User: A cysteine, with two methionines for company, sits in the loops that form a site on a Cupredoxin domain-containing protein from a Bdellovibrionales bacterium.

The target is: MKTLALFLSMIGLSSFAHAGQTHNVEVTQKGFEPSRIEVKAGEEVTLNITRKVKVTCAKKVTVPSEKIEKDLPLNKVVSVTFTPSKKGEIKFGCAMKQMLGGVIVVN

The starting 76-residue minibinder is: DEVEEIKRELLEFMREVLEDLERKLRPENAELLREYRREFETLEENIEELKESEVKKAAERSFKLQQKLYDRVEAQ

A model of the two together, with the target as the first chain:
């Protein structure tokens, strides 16, 4: 009983944190949608990215400032998680130097 | 090297987009599609001599055209 309640508390905390800075992103024929995402400094950010199209440069997503590179298989959700420490902009996008991509605005 | 790989990937991507748009666009959008085709052909002819910054600018211009064209596809 007590151990199960503690486990549920941990799950609840994780869900609350995700609800604060979780963003769903799709890769379409027009690129990443949305391409501009506003977040708060010091709080964990999760991008849930799904590639919806075969024709795209975004078969991988990169977030160079966070040293993140992940494959984006067709129709599968891929989570990208990081905690921005300072205000400013973080570029994300395809492996072609984020030419198709967007910006994370850290407030 | 990395710049040369980006050049190859950009041209391959633009060719795939052009072919997809040629299949999807109705004749009323032919002028905007010709603009994209012209951008691709110009880039294909000149890309070997471009510096990375010039490749990036060309890609950004092409992406803006691509977005407009896919907006037209959705509006059909």
């Amino acid at each position: 009983m007590k151990t199960l309640a503690l486990f549920l508390s941990m799950i609840g905390l994780s869900s609350f944190a995700h609800a604060g800075q979780t963003h769903n992103v799709e890769v379409t024929q027009k690129g990443f949608e949305p391409s501009r995402i506003e977040v708060k400094a010091g709080e964990e950010v999760t991008l849930n990215i799904t590639r919806k199209v075969k024709v795209t440069c975004a078969k991988k997503v990169t977030v160079p400032s966070e040293k993140i590179e992940k494959d984006l298989p067709l129709n599968k959700v891929v989570s990208v998680t990081f905690t921005p420490s300072k205000k400013g902009e973080i570029k994300f996008g395809c492996a072609m130097k984020q030419m198709l991509g967007g910006v994370i605005v850290v407030n | 090297d990395e710049v040369e790989e980006i050049k190859r990937e950009l041209l391959e991507f633009m060719r795939e987009v052009l072919e997809d748009l040629e299949r999807k666009l109705r004749p009323e959008n032919a002028e905007l599609l010709r603009e994209y085709r012209r951008e691709f052909e110009t880039l294909e002819e000149n890309i070997e001599e471009l510096k990375e910054s010039e490749v990036k600018k060309a890609a950004e211009r092409s992406f803006k055209l691509q977005q407009k064209l896919y907006d037209r596809v959705e509006a059909q």

How do they meet?

Expert: Every structure and verdict on binding here comes from computation, not experiment. The cysteine is target C57. On binder helix 1, I6, E9 and F13 cover target V55, T56, M96, K97 and M99. On helix 3, A59 and F63 meet target M99 and L100, while later residues reach target Q29 and K30. Binder E2 and E52 form salt bridges with target K97.

User: What do the binder edits K56T, A59I and D71E do?

Expert: Together they are predicted to be beneficial, and the result becomes the reference, the design that further edits build on. K56T removes a positive charge near target K91, I59 offers target M99 more hydrocarbon, and E71 gives up a salt bridge to target K30. The pose shifts: helix 1 gains contacts with target V55 and M96, while binder Q66 and Q67 lose hydrogen bonds. Less repulsion and fuller packing may both contribute.

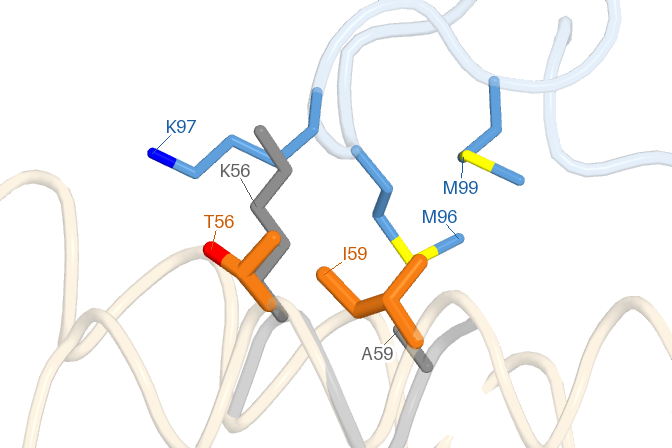
A59I and K56T near target M96, K97 and M99, with the old binder overlaid on the new pose, old side chains gray, new ones orange and target residues blue. Each close-up shows one of several predicted models, with close polar atoms joined by dashes; the text goes by what most predictions agree on, which may be fewer bonds.

User: What about I59M with Q66R?

Expert: This pair is predicted to be beneficial and is carried into the reference. Where isoleucine met only target M99, the longer, flexible methionine also reaches M96 and K97. Binder Q66 only grazed target Q29, whereas R66 hydrogen-bonds to its backbone. Either edit could explain the gain.

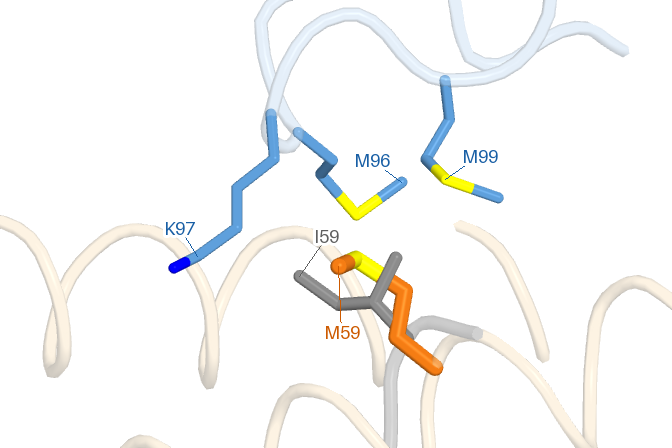
I59M beside target M96, K97 and M99.

User: And F13W with R66Q?

Expert: The prediction is strongly deleterious, so the reference stays. The larger ring reaches target L100 but leaves V55, and binder L10 and F63 both lose target M96, suggesting that tryptophan disturbs its neighbours. Position 66 also loses its hydrogen bond to target Q29, although binder Q67 picks one up.

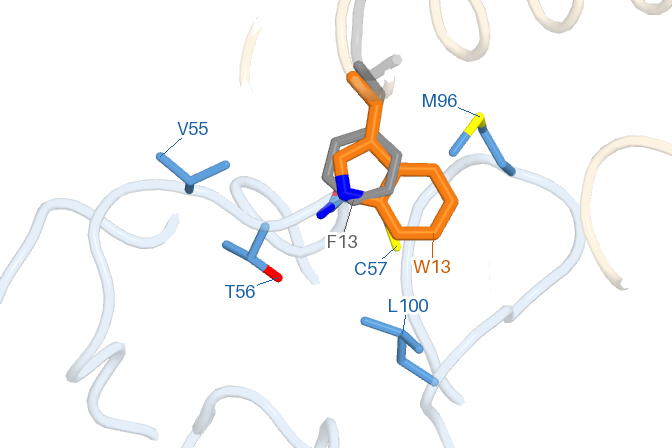
F13W among target V55, T56, C57, M96 and L100.

User: How do E9R and M59S fare?

Expert: They are predicted to be strongly deleterious. Binder R9 still lies against target M96, but the small, polar S59 merely brushes target M99. Losing methionine's broad contact is a plausible cause, though the charge reversal at position 9 may add to it.

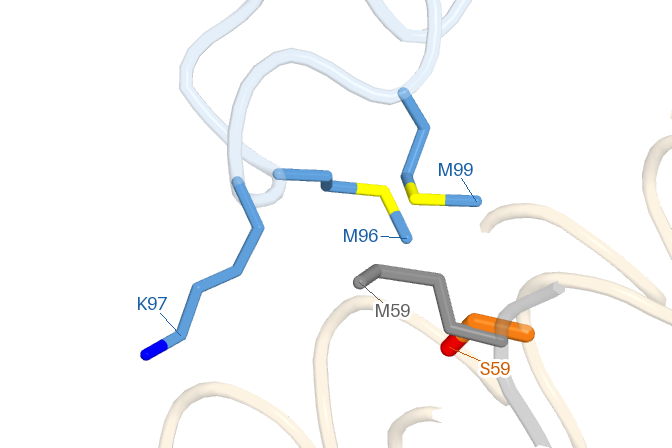
M59S beside target M96, K97 and M99.

User: What happens with E9D, V17A and E52K?

Expert: A strongly deleterious effect is predicted, with no reliable placement of the binder. In the reference, E9 rests on target M96, V17 skims target V55, and E52 pairs with target K97. Shortening two side chains and turning an attraction into a likely repulsion could all matter.

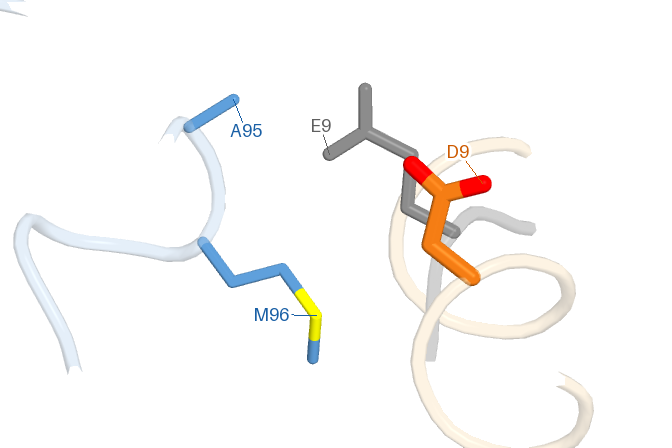
E9D near target A95 and M96.

User: And F13I, M59F and F63L?

Expert: This trial is predicted to be strongly deleterious, and the binding geometry becomes uncertain. The three original side chains all converge on target M96. Their replacements are still hydrophobic, which suggests that this patch needs particular shapes as well as nonpolar surface.

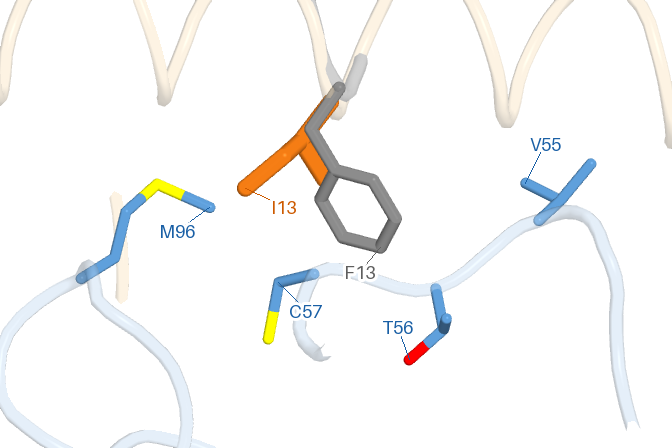
F13I near target V55, T56, C57 and M96, with the variant overlaid on the reference pose.

User: What comes of I6V, F63Y and Y70W?

Expert: Strongly deleterious is the prediction, without a dependable pose to inspect. Before the edits, binder I6 meets target K97, Y70 meets target Q29, and F63 nestles among target C57, M96, M99 and L100. A tyrosine hydroxyl could be costly to bury there, but its effect is not isolated.

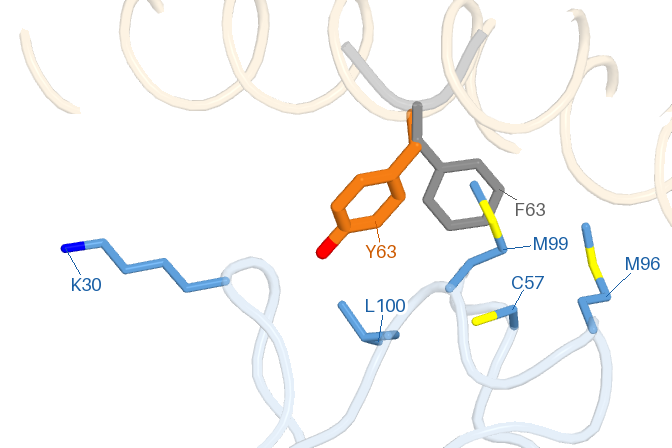
F63Y with target K30, C57, M96, M99 and L100.

User: How about E16R, E52D and M59S?

Expert: The set is predicted to be strongly deleterious, and no trustworthy complex emerges. In the reference, binder E16 and E52 form salt bridges with target K59 and K97 respectively. Reversing one charge and shortening the other acid may disrupt both pairs, while serine lacks methionine's reach.

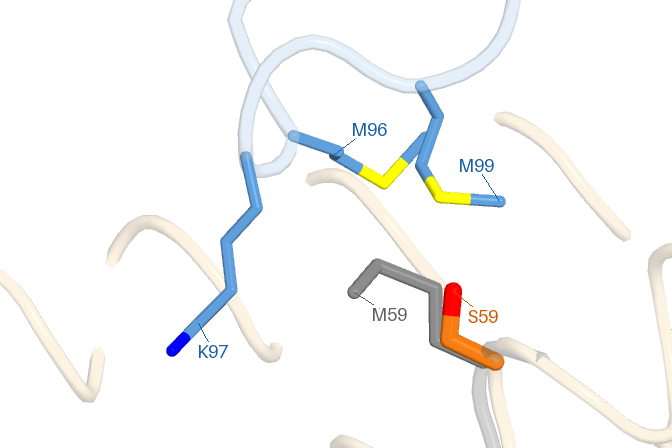
M59S near target M96, K97 and M99, with the variant overlaid on the reference pose.

User: What do E9V and L10M do?

Expert: They are predicted to be deleterious. Both helix 1 positions touch target M96 before and after, so the contacts do not explain the result. Valine's branching near the backbone suits helices poorly, which is one possible cost.

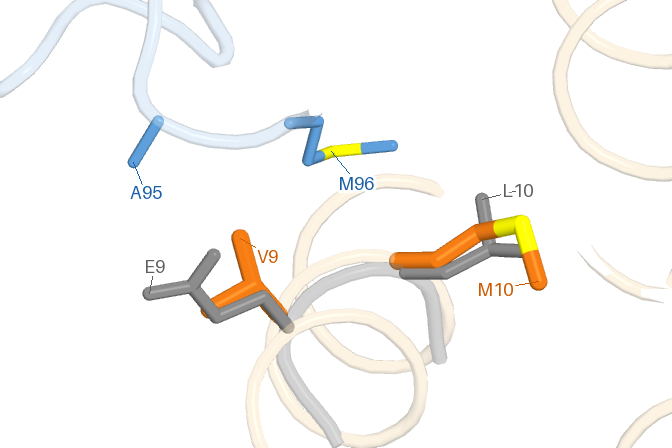
E9V and L10M beside target A95 and M96.

User: And D20L with Y70T?

Expert: The predicted effect is strongly deleterious, leaving the binder's position unresolved. Binder D20 normally rests against target V55, and Y70 against target Q29. Threonine may be too short to replace the ring, and leucine, though a natural partner for valine, does not rescue the pair.

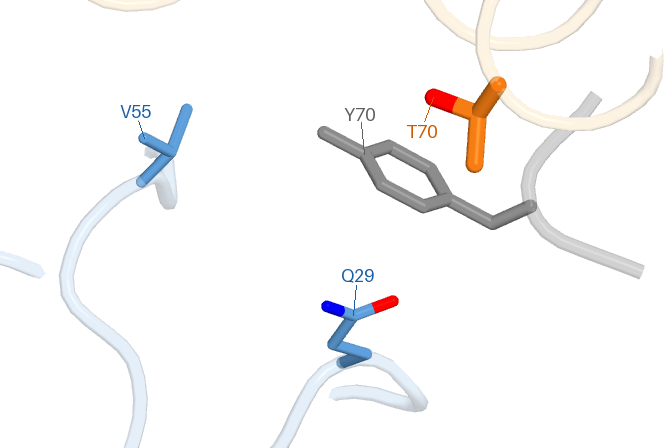
Y70T near target Q29 and V55.

User: What about F13M, T56K and F63A?

Expert: These are predicted to be strongly deleterious, with no convincing docked arrangement. Both rings that cover target C57 and M96 disappear, probably hollowing out the interface. Binder position 56 also regains the lysine that originally sat near target K91.

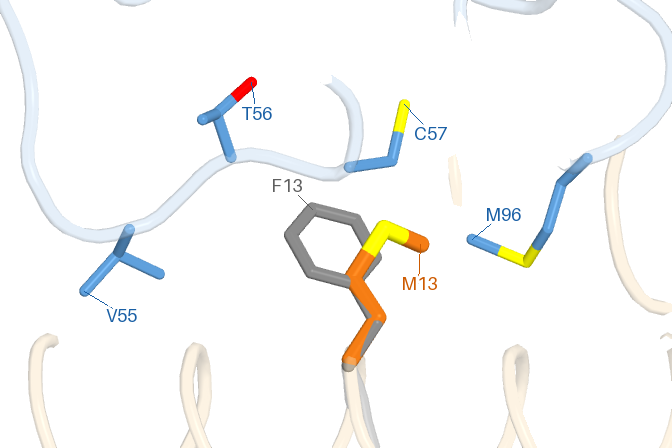
F13M near target V55, T56, C57 and M96, with the variant overlaid on the reference pose.

User: How does F63M with R66Q compare?

Expert: It comes out as deleterious in the prediction. Binder M63 keeps target M99 and L100 but loses C57 and M96, perhaps because a slender chain covers less than a flat ring. Binder Q66 drops the hydrogen bond to target Q29, so either loss may be responsible.

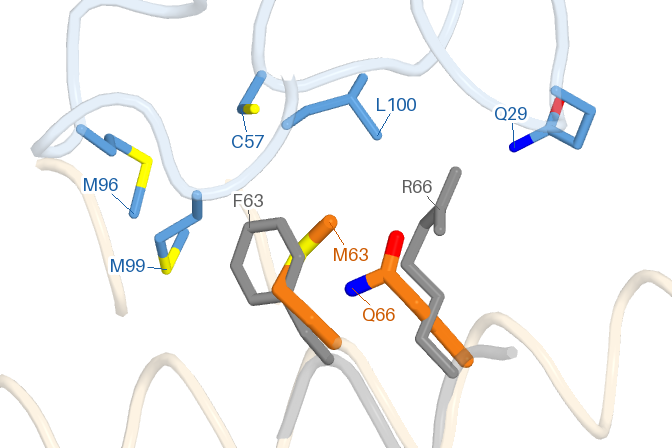
F63M and R66Q with target Q29, C57, M96, M99 and L100.

User: What follows from F13V, V17F and D20F?

Expert: The combination is predicted to be strongly deleterious, and its pose is unreliable. All three helix 1 positions face target V55 in the reference, V17 only marginally. Moving aromatic bulk along the helix may leave a gap at 13 while crowding that valine.

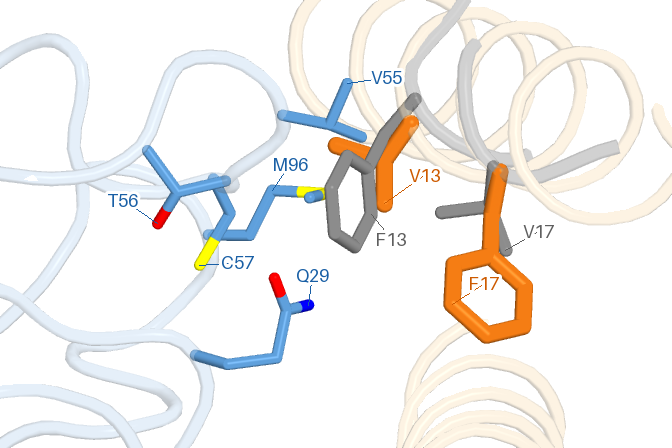
F13V and V17F near target Q29, V55, T56, C57 and M96, with the variant overlaid on the reference pose.

User: And E9M, E52D and F63W?

Expert: A deleterious result is predicted. Binder M9 adds a contact with target A95, and D52 keeps the salt bridge to target K97. Binder W63, however, loses target C57 and M96, just as methionine did, hinting that fit matters more than size there.

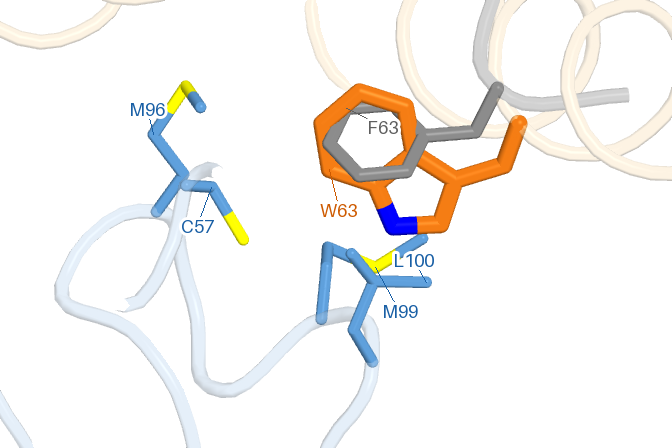
F63W among target C57, M96, M99 and L100.

User: What do F13M and A30T do?

Expert: They are predicted to be strongly deleterious. Binder M13 holds target C57 and M96 but lets go of V55 and T56. Position 30, on helix 2, has no lasting target contact either way, so the missing ring is the likelier cause, though an effect on the binder's fold is possible.

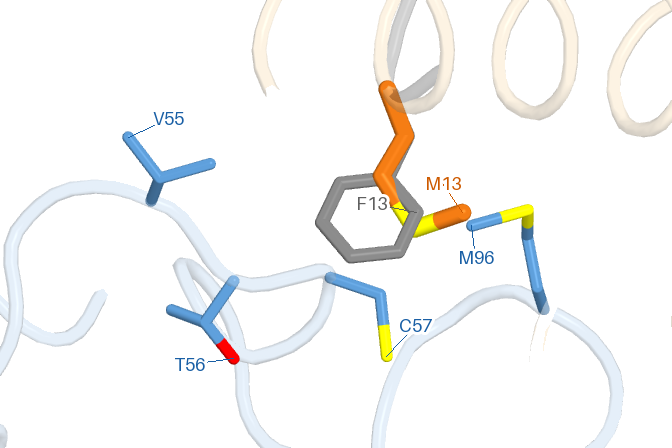
F13M beside target V55, T56, C57 and M96.

User: How about E9Q, F13Y and E52R?

Expert: The prediction here is deleterious. Binder R52 puts a positive charge beside target K97, replacing a salt bridge with probable repulsion. Binder Y13 loses target V55, and L10 loses target M96, which Q9 still touches. Charge and packing may share the blame.

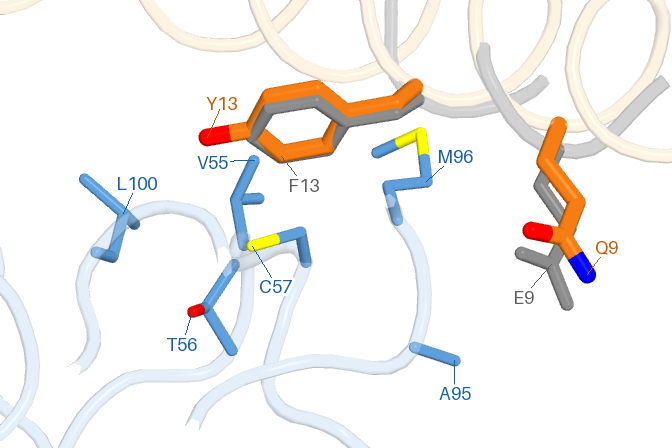
F13Y and E9Q with target V55, T56, C57, A95, M96 and L100.

User: What happens with D20E, M59A and R61K?

Expert: This trial is predicted to be strongly deleterious. Binder position 20 keeps target V55, and 61 has no steady contact before or after. Binder A59 loses target M96 and K97 and scarcely reaches M99. That seems the main cost, and new contacts from binder E16 and E60 do not compensate.

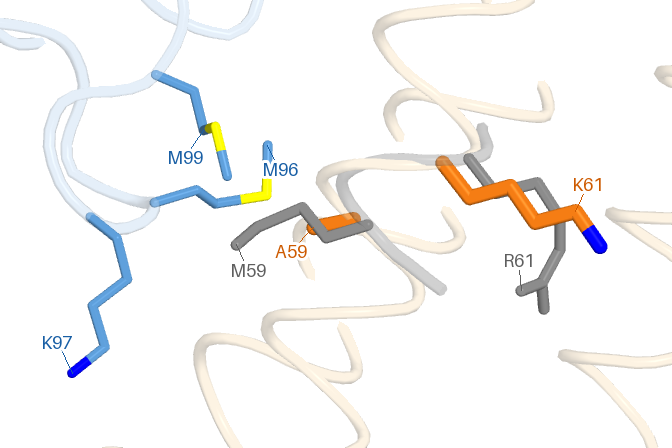
M59A and R61K with target M96, K97 and M99.

User: And E16Q, E52Q and F63Y?

Expert: Together they are predicted to be strongly deleterious, with no well-defined pose. Neutral glutamines cannot keep the salt bridges to target K59 and K97, and tyrosine again brings a hydroxyl to a mostly nonpolar patch. Their separate effects are unknown.

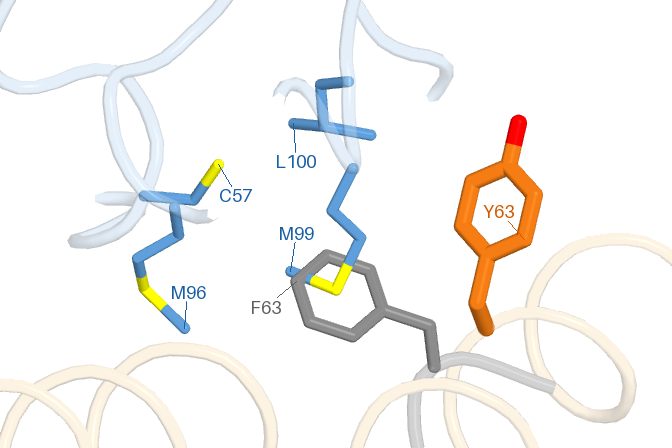
F63Y among target C57, M96, M99 and L100.

User: Which design is best overall?

Expert: The reference from the second trial, predicted to be far better than the start. It carries K56T, A59M (by way of isoleucine), Q66R and D71E.

Its sequence is: DEVEEIKRELLEFMREVLEDLERKLRPENAELLREYRREFETLEENIEELKESEVTKAMERSFKLRQKLYERVEAQ

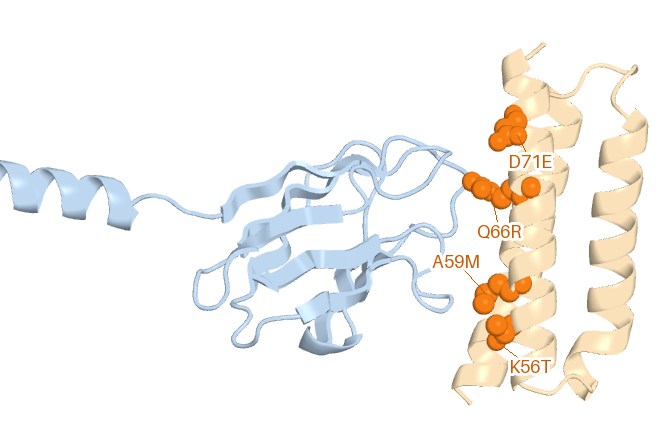
The whole final complex, with the target pale blue, the binder pale orange and side chains that differ from the start as orange spheres.

User: What does this target want from a binder?

Expert: The predictions favor a closely fitted hydrophobic centre around target M96. That means phenylalanine at binder 13, also covering target V55, T56 and C57; phenylalanine at 63, reaching target C57, M99 and L100; and a long, flexible methionine at 59, extending to target K97 and M99. Binder I6, E9, L10, D20 and Y70 supply the surrounding packing.

At the rim, they favor acids at binder 16 and 52 facing target K59 and K97, arginine at 66 for the backbone of target Q29, and an uncharged residue at binder 56.

Because the edits came in groups, each preference is an inference. With that caution, the predictions argue against small residues at binder 59, replacing either central phenylalanine even with another aromatic, and placing positive charges beside the target's lysines.